# Side-chain changes in a minibinder against mannose-1-phosphate guanylyltransferase 2

The starting design is a helical minibinder of 72 residues, and the prediction finds no reliable way to seat it on its target. That target is mannose-1-phosphate guanylyltransferase 2 from Nitrososphaerota, possibly a single domain of the protein. All structures and binding effects described here are a model's plausible estimates, and none has been measured.

Target sequence: MTIIRNSEIEPIQGNEGTSIKQFFHPHNTLERIGYSLAQFTLEPEKKSKLHKMKSSEIYYILEGKANLRINDNTMELEKDDSAYVPPNAKQSIENIGDGNLRFLCIVEPAWKAEDEIILE

Starting binder sequence: MSAFQRLVAALREGFKTPRAQKALDEAEAKAGNSTDPREVYREALKLRRRFNLAYASEEAIKLFEEIRKEAQ

Folding the sequences together gives this model.
């Protein structure tokens, strides 16, 4: 049984501009897991850089309100909403609320730095 | 420097908060000069869990695997 406690994970600044806590990844917790799960935080008035990811992604909003761009489409998300981002789609997420935006991303295949391309 | 000391150094570059640095200081004090491969691996596992090596650097991942192999 593997448990990750949020308070025990050190955050890192992501290349796209978010604060990241990785929960599960083949390289750190479960060697046979094929996807990764991380929690992301954006402060008010912040947005991620426009980027592409070779993997597909699912966003799940834990707290706050977001404006999520996927290619040429933009959608507003709030707590308990989710979105699917297909492989290689352009994406960015903006905190449009007045508090922190917190969300999960599930990434399949698991996240790798070389699969992420920053466009801005 | 040992593989463990290099792993700690790589993590110091990515995780600058006082809390993270203190945890790295403690890890280095505990196992930085250890010649026991199983003790070193046990401490490296704690670092892997705490610091999300996949987001830290490719170097950190490689160093962890070296430590793991030496403990087998």
């Amino acid at each position: 049984m593997t448990i990750i406690r949020n308070s025990e994970i050190e955050p890192i600044q992501g290349n796209e501009g978010t604060s990241i806590k990785q929960f599960f990844h083949p390289h750190n917790t479960l060697e046979r897991i094929g996807y990764s799960l991380a929690q992301f935080t954006l402060e008010p008035e912040k947005k991620s850089k426009l980027h592409k990811m070779k993997s597909s992604e699912i966003y799940y909003i834990l707290e706050g309100k977001a404006n999520l761009r996927i290619n040429d489409n933009t959608m507003e998300l709030e707590k308990d909403d989710s979105a699917y981002v297909p492989p290689n789609a352009k994406q960015s997420i903006e905190n449009i609320g007045d508090g922190n935006l917190r969300f999960l991303c599930i990434v399949e295949p698991a996240w790798k730095a070389e699969d992420e391309i920053i466009l801005e | 420097m040992s593989a463990f000391q290099r792993l700690v150094a790589a993590l110091r570059e990515g995780f600058k908060t006082p809390r993270a640095q203190k945890a790295l200081d403690e890890a280095e004090a505990k196992a930085g000069n250890s010649t026991d491969p199983r003790e070193v691996y046990r401490e490296a596992l704690k670092l892997r869990r705490r610091f999300n090596l996949a987001y830290a650097s490719e170097e950190a991942i490689k160093l962890f695997e070296e430590i793991r192999k030496e403990a087998q």

Each mutant is compared with its parent, the best design up to that point. Changes are always made in the binder.

## Helix 2, the loop and its flanking helices

R19N ranks worse than the starting design. It replaces a long, positive side chain in helix 2 with a short, neutral amide. Neither design has a dependable placement on the target, so contacts cannot explain the difference.

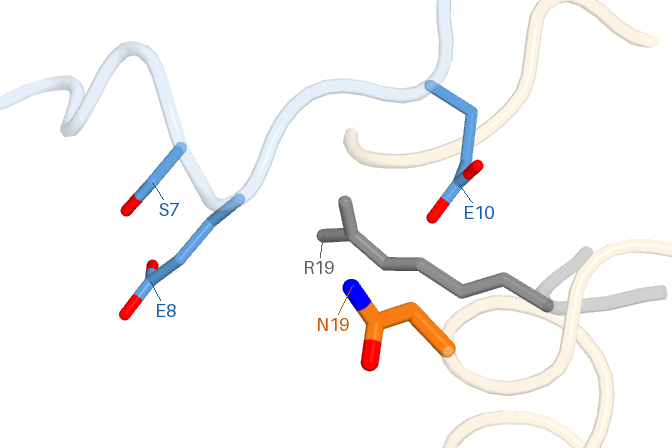
R19N near target S7, E8 and E10, with the old side chain in gray, the new one in orange and target residues in blue. These views use one predicted model apiece and draw its polar contacts as dashes; the discussion ignores those that don't recur across predictions.

Y55F is predicted to be harmless, ranking about level with the parent. Removing the hydroxyl from this residue, in the loop between helices 3 and 4, leaves the binding mode just as uncertain. The starting design remains the parent.

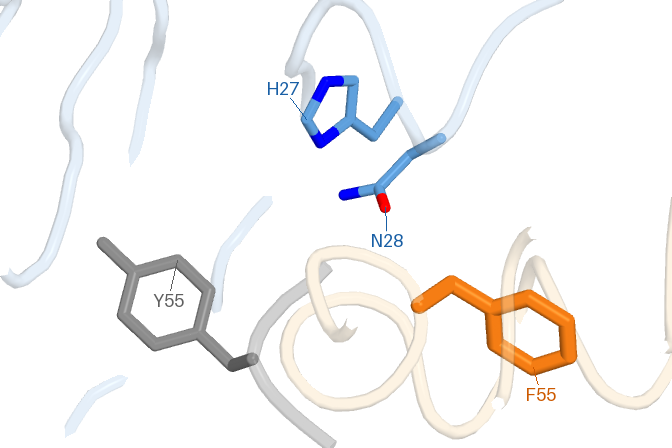
Y55F near target H27 and N28, with the old binder laid onto the new pose.

R48S+Y55R+F64Y comes out far ahead in the prediction and becomes the parent. The binder now has a defined position. Its R55 lies against target I12, I20 and W111, a nonpolar patch that can accommodate arginine's long stem. In helix 4, Y64 rests on target H27 and hydrogen-bonds to its backbone, while S48 in helix 3 only grazes target H27 and N28. Because the changes arrive together, the gain cannot be assigned to any one.

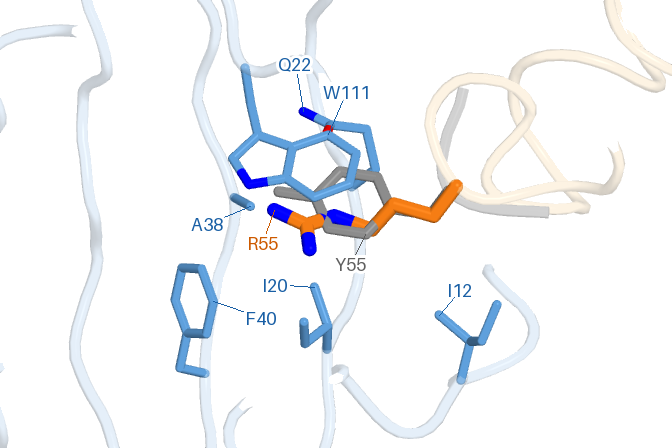
Y55R beside target I12, I20, Q22, F40 and W111.

## The surfaces around target E10, H27 and W111

R50D is expected to give a weaker binder. In the parent, R50 of helix 3 forms a salt bridge with target E10, hydrogen-bonds to the backbone of E8 and lies against both. Aspartate keeps the backbone-to-backbone bond with E10 but brings a negative charge close to E8, so repulsion probably replaces attraction. The salt bridge from binder E65 to target R32 is also lost.

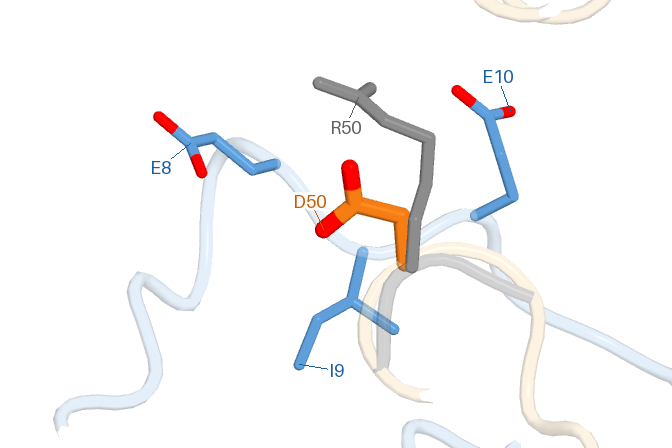
R50D beside target E8, I9 and E10.

Y64L makes little difference to the ranking, and the parent keeps tyrosine. Leucine only brushes target H27 and cannot hydrogen-bond to its backbone, but binder S48 now makes such a bond. Binder L45 also reaches target T29, while R50 loses its salt bridge with target E10. The tyrosine's hydrogen bond appears dispensable, perhaps because its neighbours compensate.

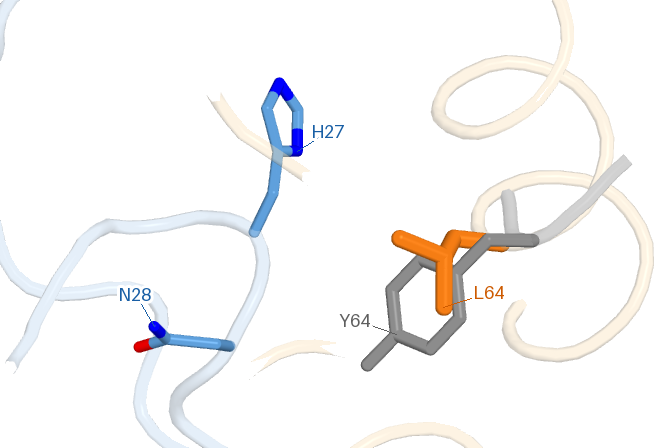
Y64L beside target H27 and N28.

R55K is predicted to be harmful. Lysine retains both the charge and the contacts with target I12, I20 and W111, so the immediate surroundings offer little explanation. Nearby, however, binder N52 loses its hydrogen bonds to the backbone of target E10 and Q22. Arginine's broad, flat end may seat the loop better than lysine's small amino group.

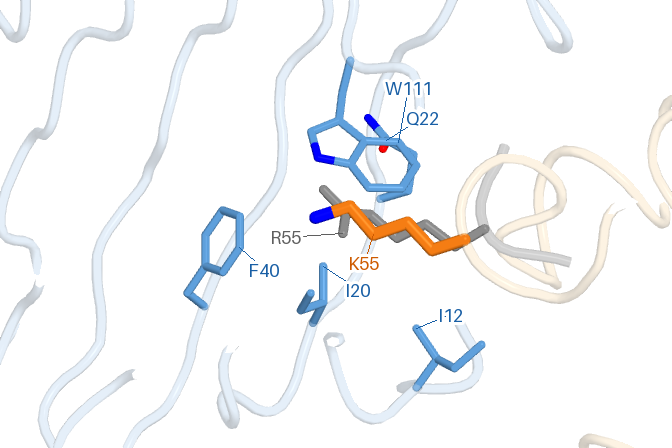
R55K beside target I12, I20, Q22, F40 and W111.

With F51W, the design ranks far worse. The parent's F51 lies in the loop, against target E10, whereas the tryptophan mutant can no longer be placed with confidence. The larger ring system may not fit here, although no reliable structure is available to confirm a clash.

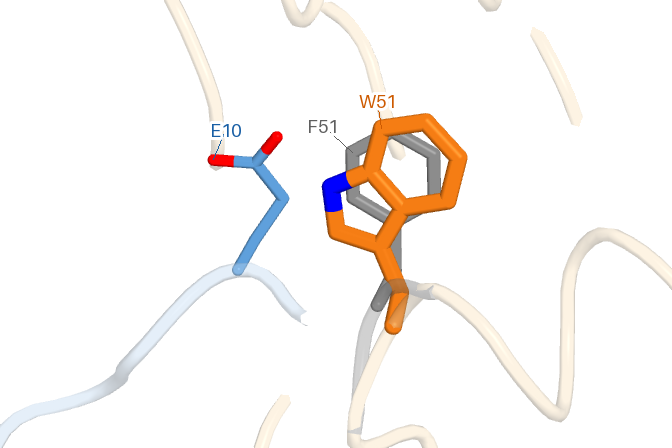
F51W beside target E10.

## Helices 3 and 4 along the target loop from P26 to R32

L45A comes out behind in the prediction. Leucine reaches from helix 3 to target N28, while alanine makes no consistent contact. Binder R49 also loses its hydrogen bond to the backbone of N28, and binder R68 those to target P26 and T29. The leucine's bulk may help hold this target loop where the arginines can reach it.

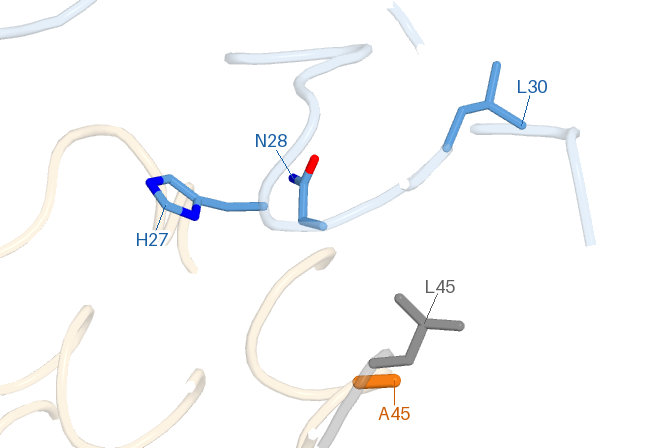
L45A beside target H27, N28 and L30.

R68Q also ranks worse. From helix 4, R68 hydrogen-bonds to the backbone of target P26, H27, T29 and L30, despite lying against the similarly charged R32. Glutamine gives these up for a hydrogen bond to R32, and binder E65 loses its salt bridge to that residue. Arginine's reach and its ability to donate to backbone carbonyls seem to outweigh the nearby positive charge.

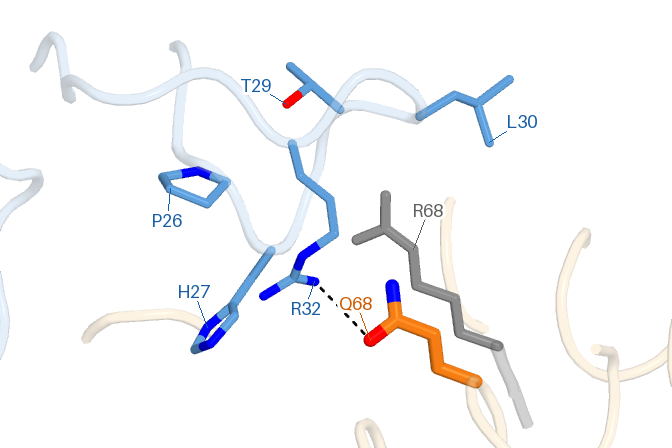
R68Q beside target P26, H27, T29, L30 and R32.

A weaker binder is expected from L45V. Valine stays nonpolar and touches target L30 instead of N28, while binder S48 gains contacts with target H27 and N28. Binder R68, however, loses its bonds to the backbone of target P26, T29 and L30. As with alanine, shortening this side chain accompanies a looser hold on the loop, suggesting that length matters.

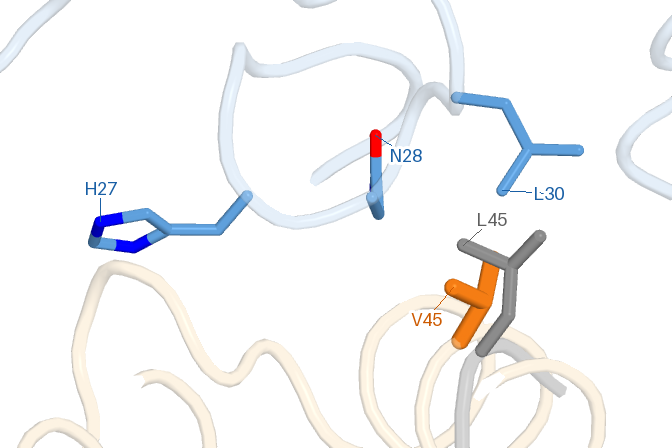
L45V beside target H27, N28 and L30.

R68E is predicted to be harmful. Glutamate does form a salt bridge with target R32, but binder E65 loses its own, so the pairing merely moves. Glutamate also cannot donate the backbone hydrogen bonds that arginine made. Both replacements at this position therefore suggest that engaging the target backbone is worth more than complementing R32.

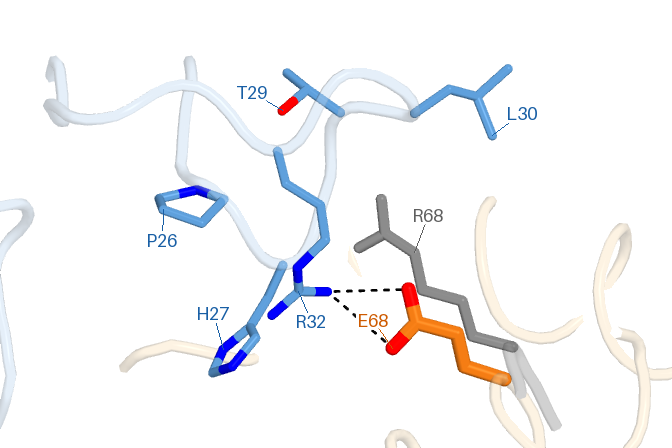
R68E beside target P26, H27, T29, L30 and R32.

## The binder loop and helix 2 near the target's N-terminus

R19H+R55W+E65H falls far behind in the prediction. In the parent, R19 forms a salt bridge with target E10 and bonds to the backbone of S7 and I9, whereas histidine only hydrogen-bonds to E10. W55 keeps contact with target I12 but not I20 or W111. H65 rests on target H27, lacking the glutamate's hydrogen bond to it and its salt bridge to R32. Every changed site loses something, and their shares cannot be separated.

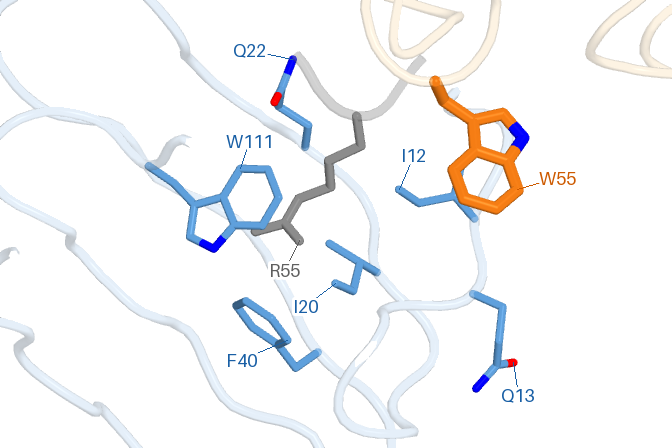
R55W beside target I12, I20, Q22, F40 and W111.

N52D is predicted to be very helpful and is carried forward. The contacts at this loop position do not explain the gain: asparagine bonds to the backbone of target E10 and Q22 and touches I12 and Q22, while aspartate simply lies against Q22. Elsewhere, binder F15, S48 and A54 gain contact with target I12, N28 and W111, respectively, although binder E65 and R68 lose some hydrogen bonds. The interface may settle into a closer overall fit.

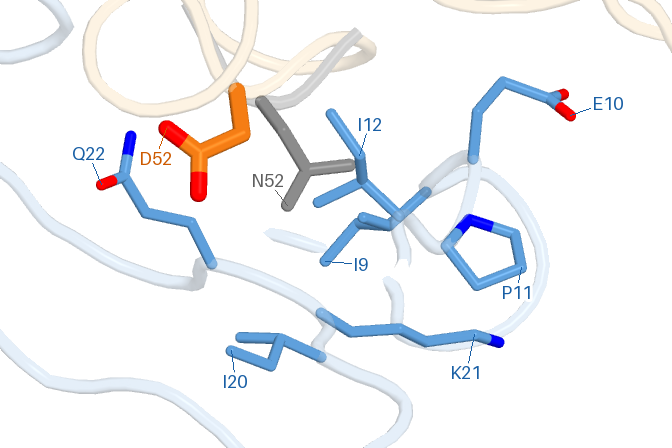
N52D beside target E10, I12, K21 and Q22.

R19Y+A20L+A56K ranks far worse than the new parent. Tyrosine only skims target S7 and E8, without arginine's backbone bonds or its salt bridge to E10. L20 meets target E10 as alanine did, and loop position 56 remains at the edge of target I12. Binder R50 also loses its salt bridge to E10. Leaving that glutamate without its positive partners is a plausible cause, though no single change is isolated.

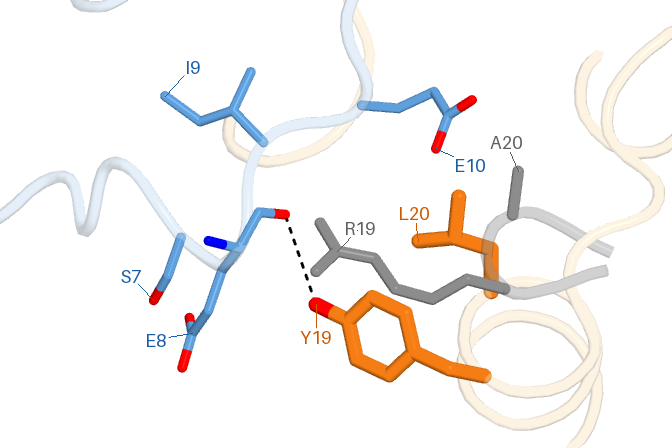
R19Y and A20L beside target S7, E8, I9 and E10.

## Contacts at target L30 and Q22

Y41F is expected to give a stronger binder and becomes the parent. Tyrosine in helix 3 makes only marginal contact with target L30, whereas phenylalanine settles against it. Removing the polar hydroxyl probably lets the ring approach the nonpolar leucine more easily. Binder R68 also gains hydrogen bonds to the backbone of target H27 and T29.

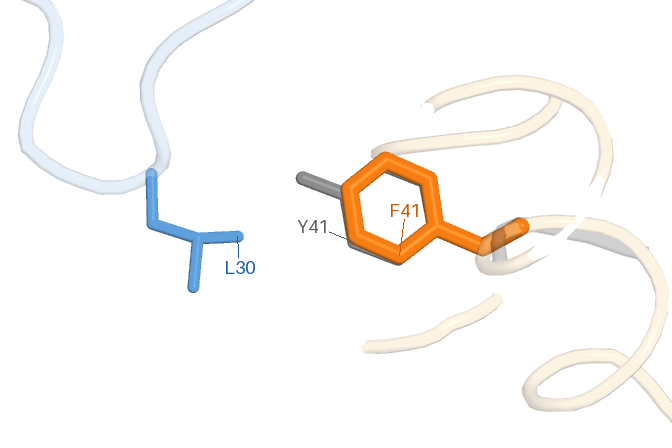
Y41F beside target L30.

D52G comes out behind in the prediction. In this parent, D52 both lies against target Q22 and hydrogen-bonds to it, while glycine has only faint contact with I12 and Q22. Binder L45, S48 and R49 lose contact with target L30, N28 and T2, respectively. The missing side chain and a more flexible loop may both contribute, and aspartate is retained.

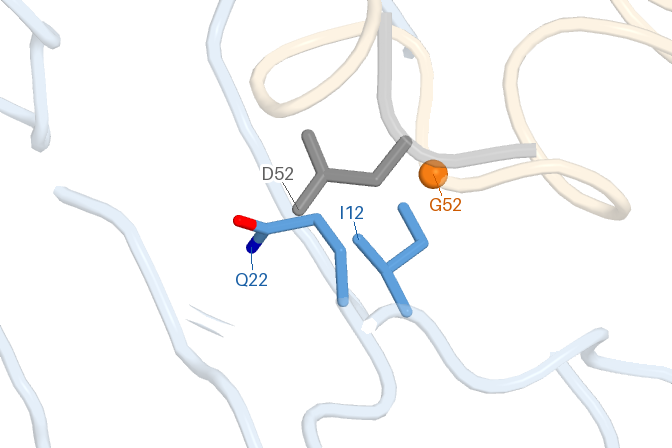
D52G beside target I12 and Q22.

## The complete interface

The best design is Y41F+R48S+N52D+Y55R+F64Y. It ranks far better than the start, and its interface is predicted with confidence.

Final binder sequence: MSAFQRLVAALREGFKTPRAQKALDEAEAKAGNSTDPREVFREALKLSRRFDLARASEEAIKLYEEIRKEAQ

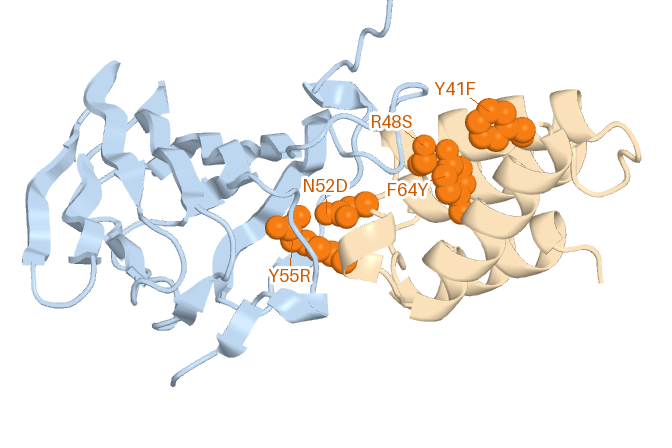
The whole final complex, with the target in pale blue, the binder in pale orange and side chains that differ from the start as orange spheres.

At the acidic stretch around target E8 and E10, the predictions favor long, positive side chains. Binder R19 and R50 both pair with E10 and bond to nearby backbone, while F15, A20 and F51 surround that glutamate. Aspartate at 50 and tryptophan at 51 are disfavored. The evidence for arginine at 19 is less direct, coming from combined changes and a mutant without a reliable pose.

In the binder loop, the predictions favor arginine over lysine at 55, against target I12, I20 and W111. Beside target Q22, aspartate at 52 fares better than asparagine or glycine.

Along the target loop from P26 to R32, the predictions favor nonpolar bulk combined with hydrogen bonds to the backbone. Phenylalanine suits binder position 41, and leucine at 45 is better left unshortened. Binder R49 bonds to target N28, E65 pairs with target R32, and position 64 accepts tyrosine or leucine. Position 68 is best kept as arginine, since glutamine and glutamate both trade its hold on the backbone for a contact with R32 and rank worse.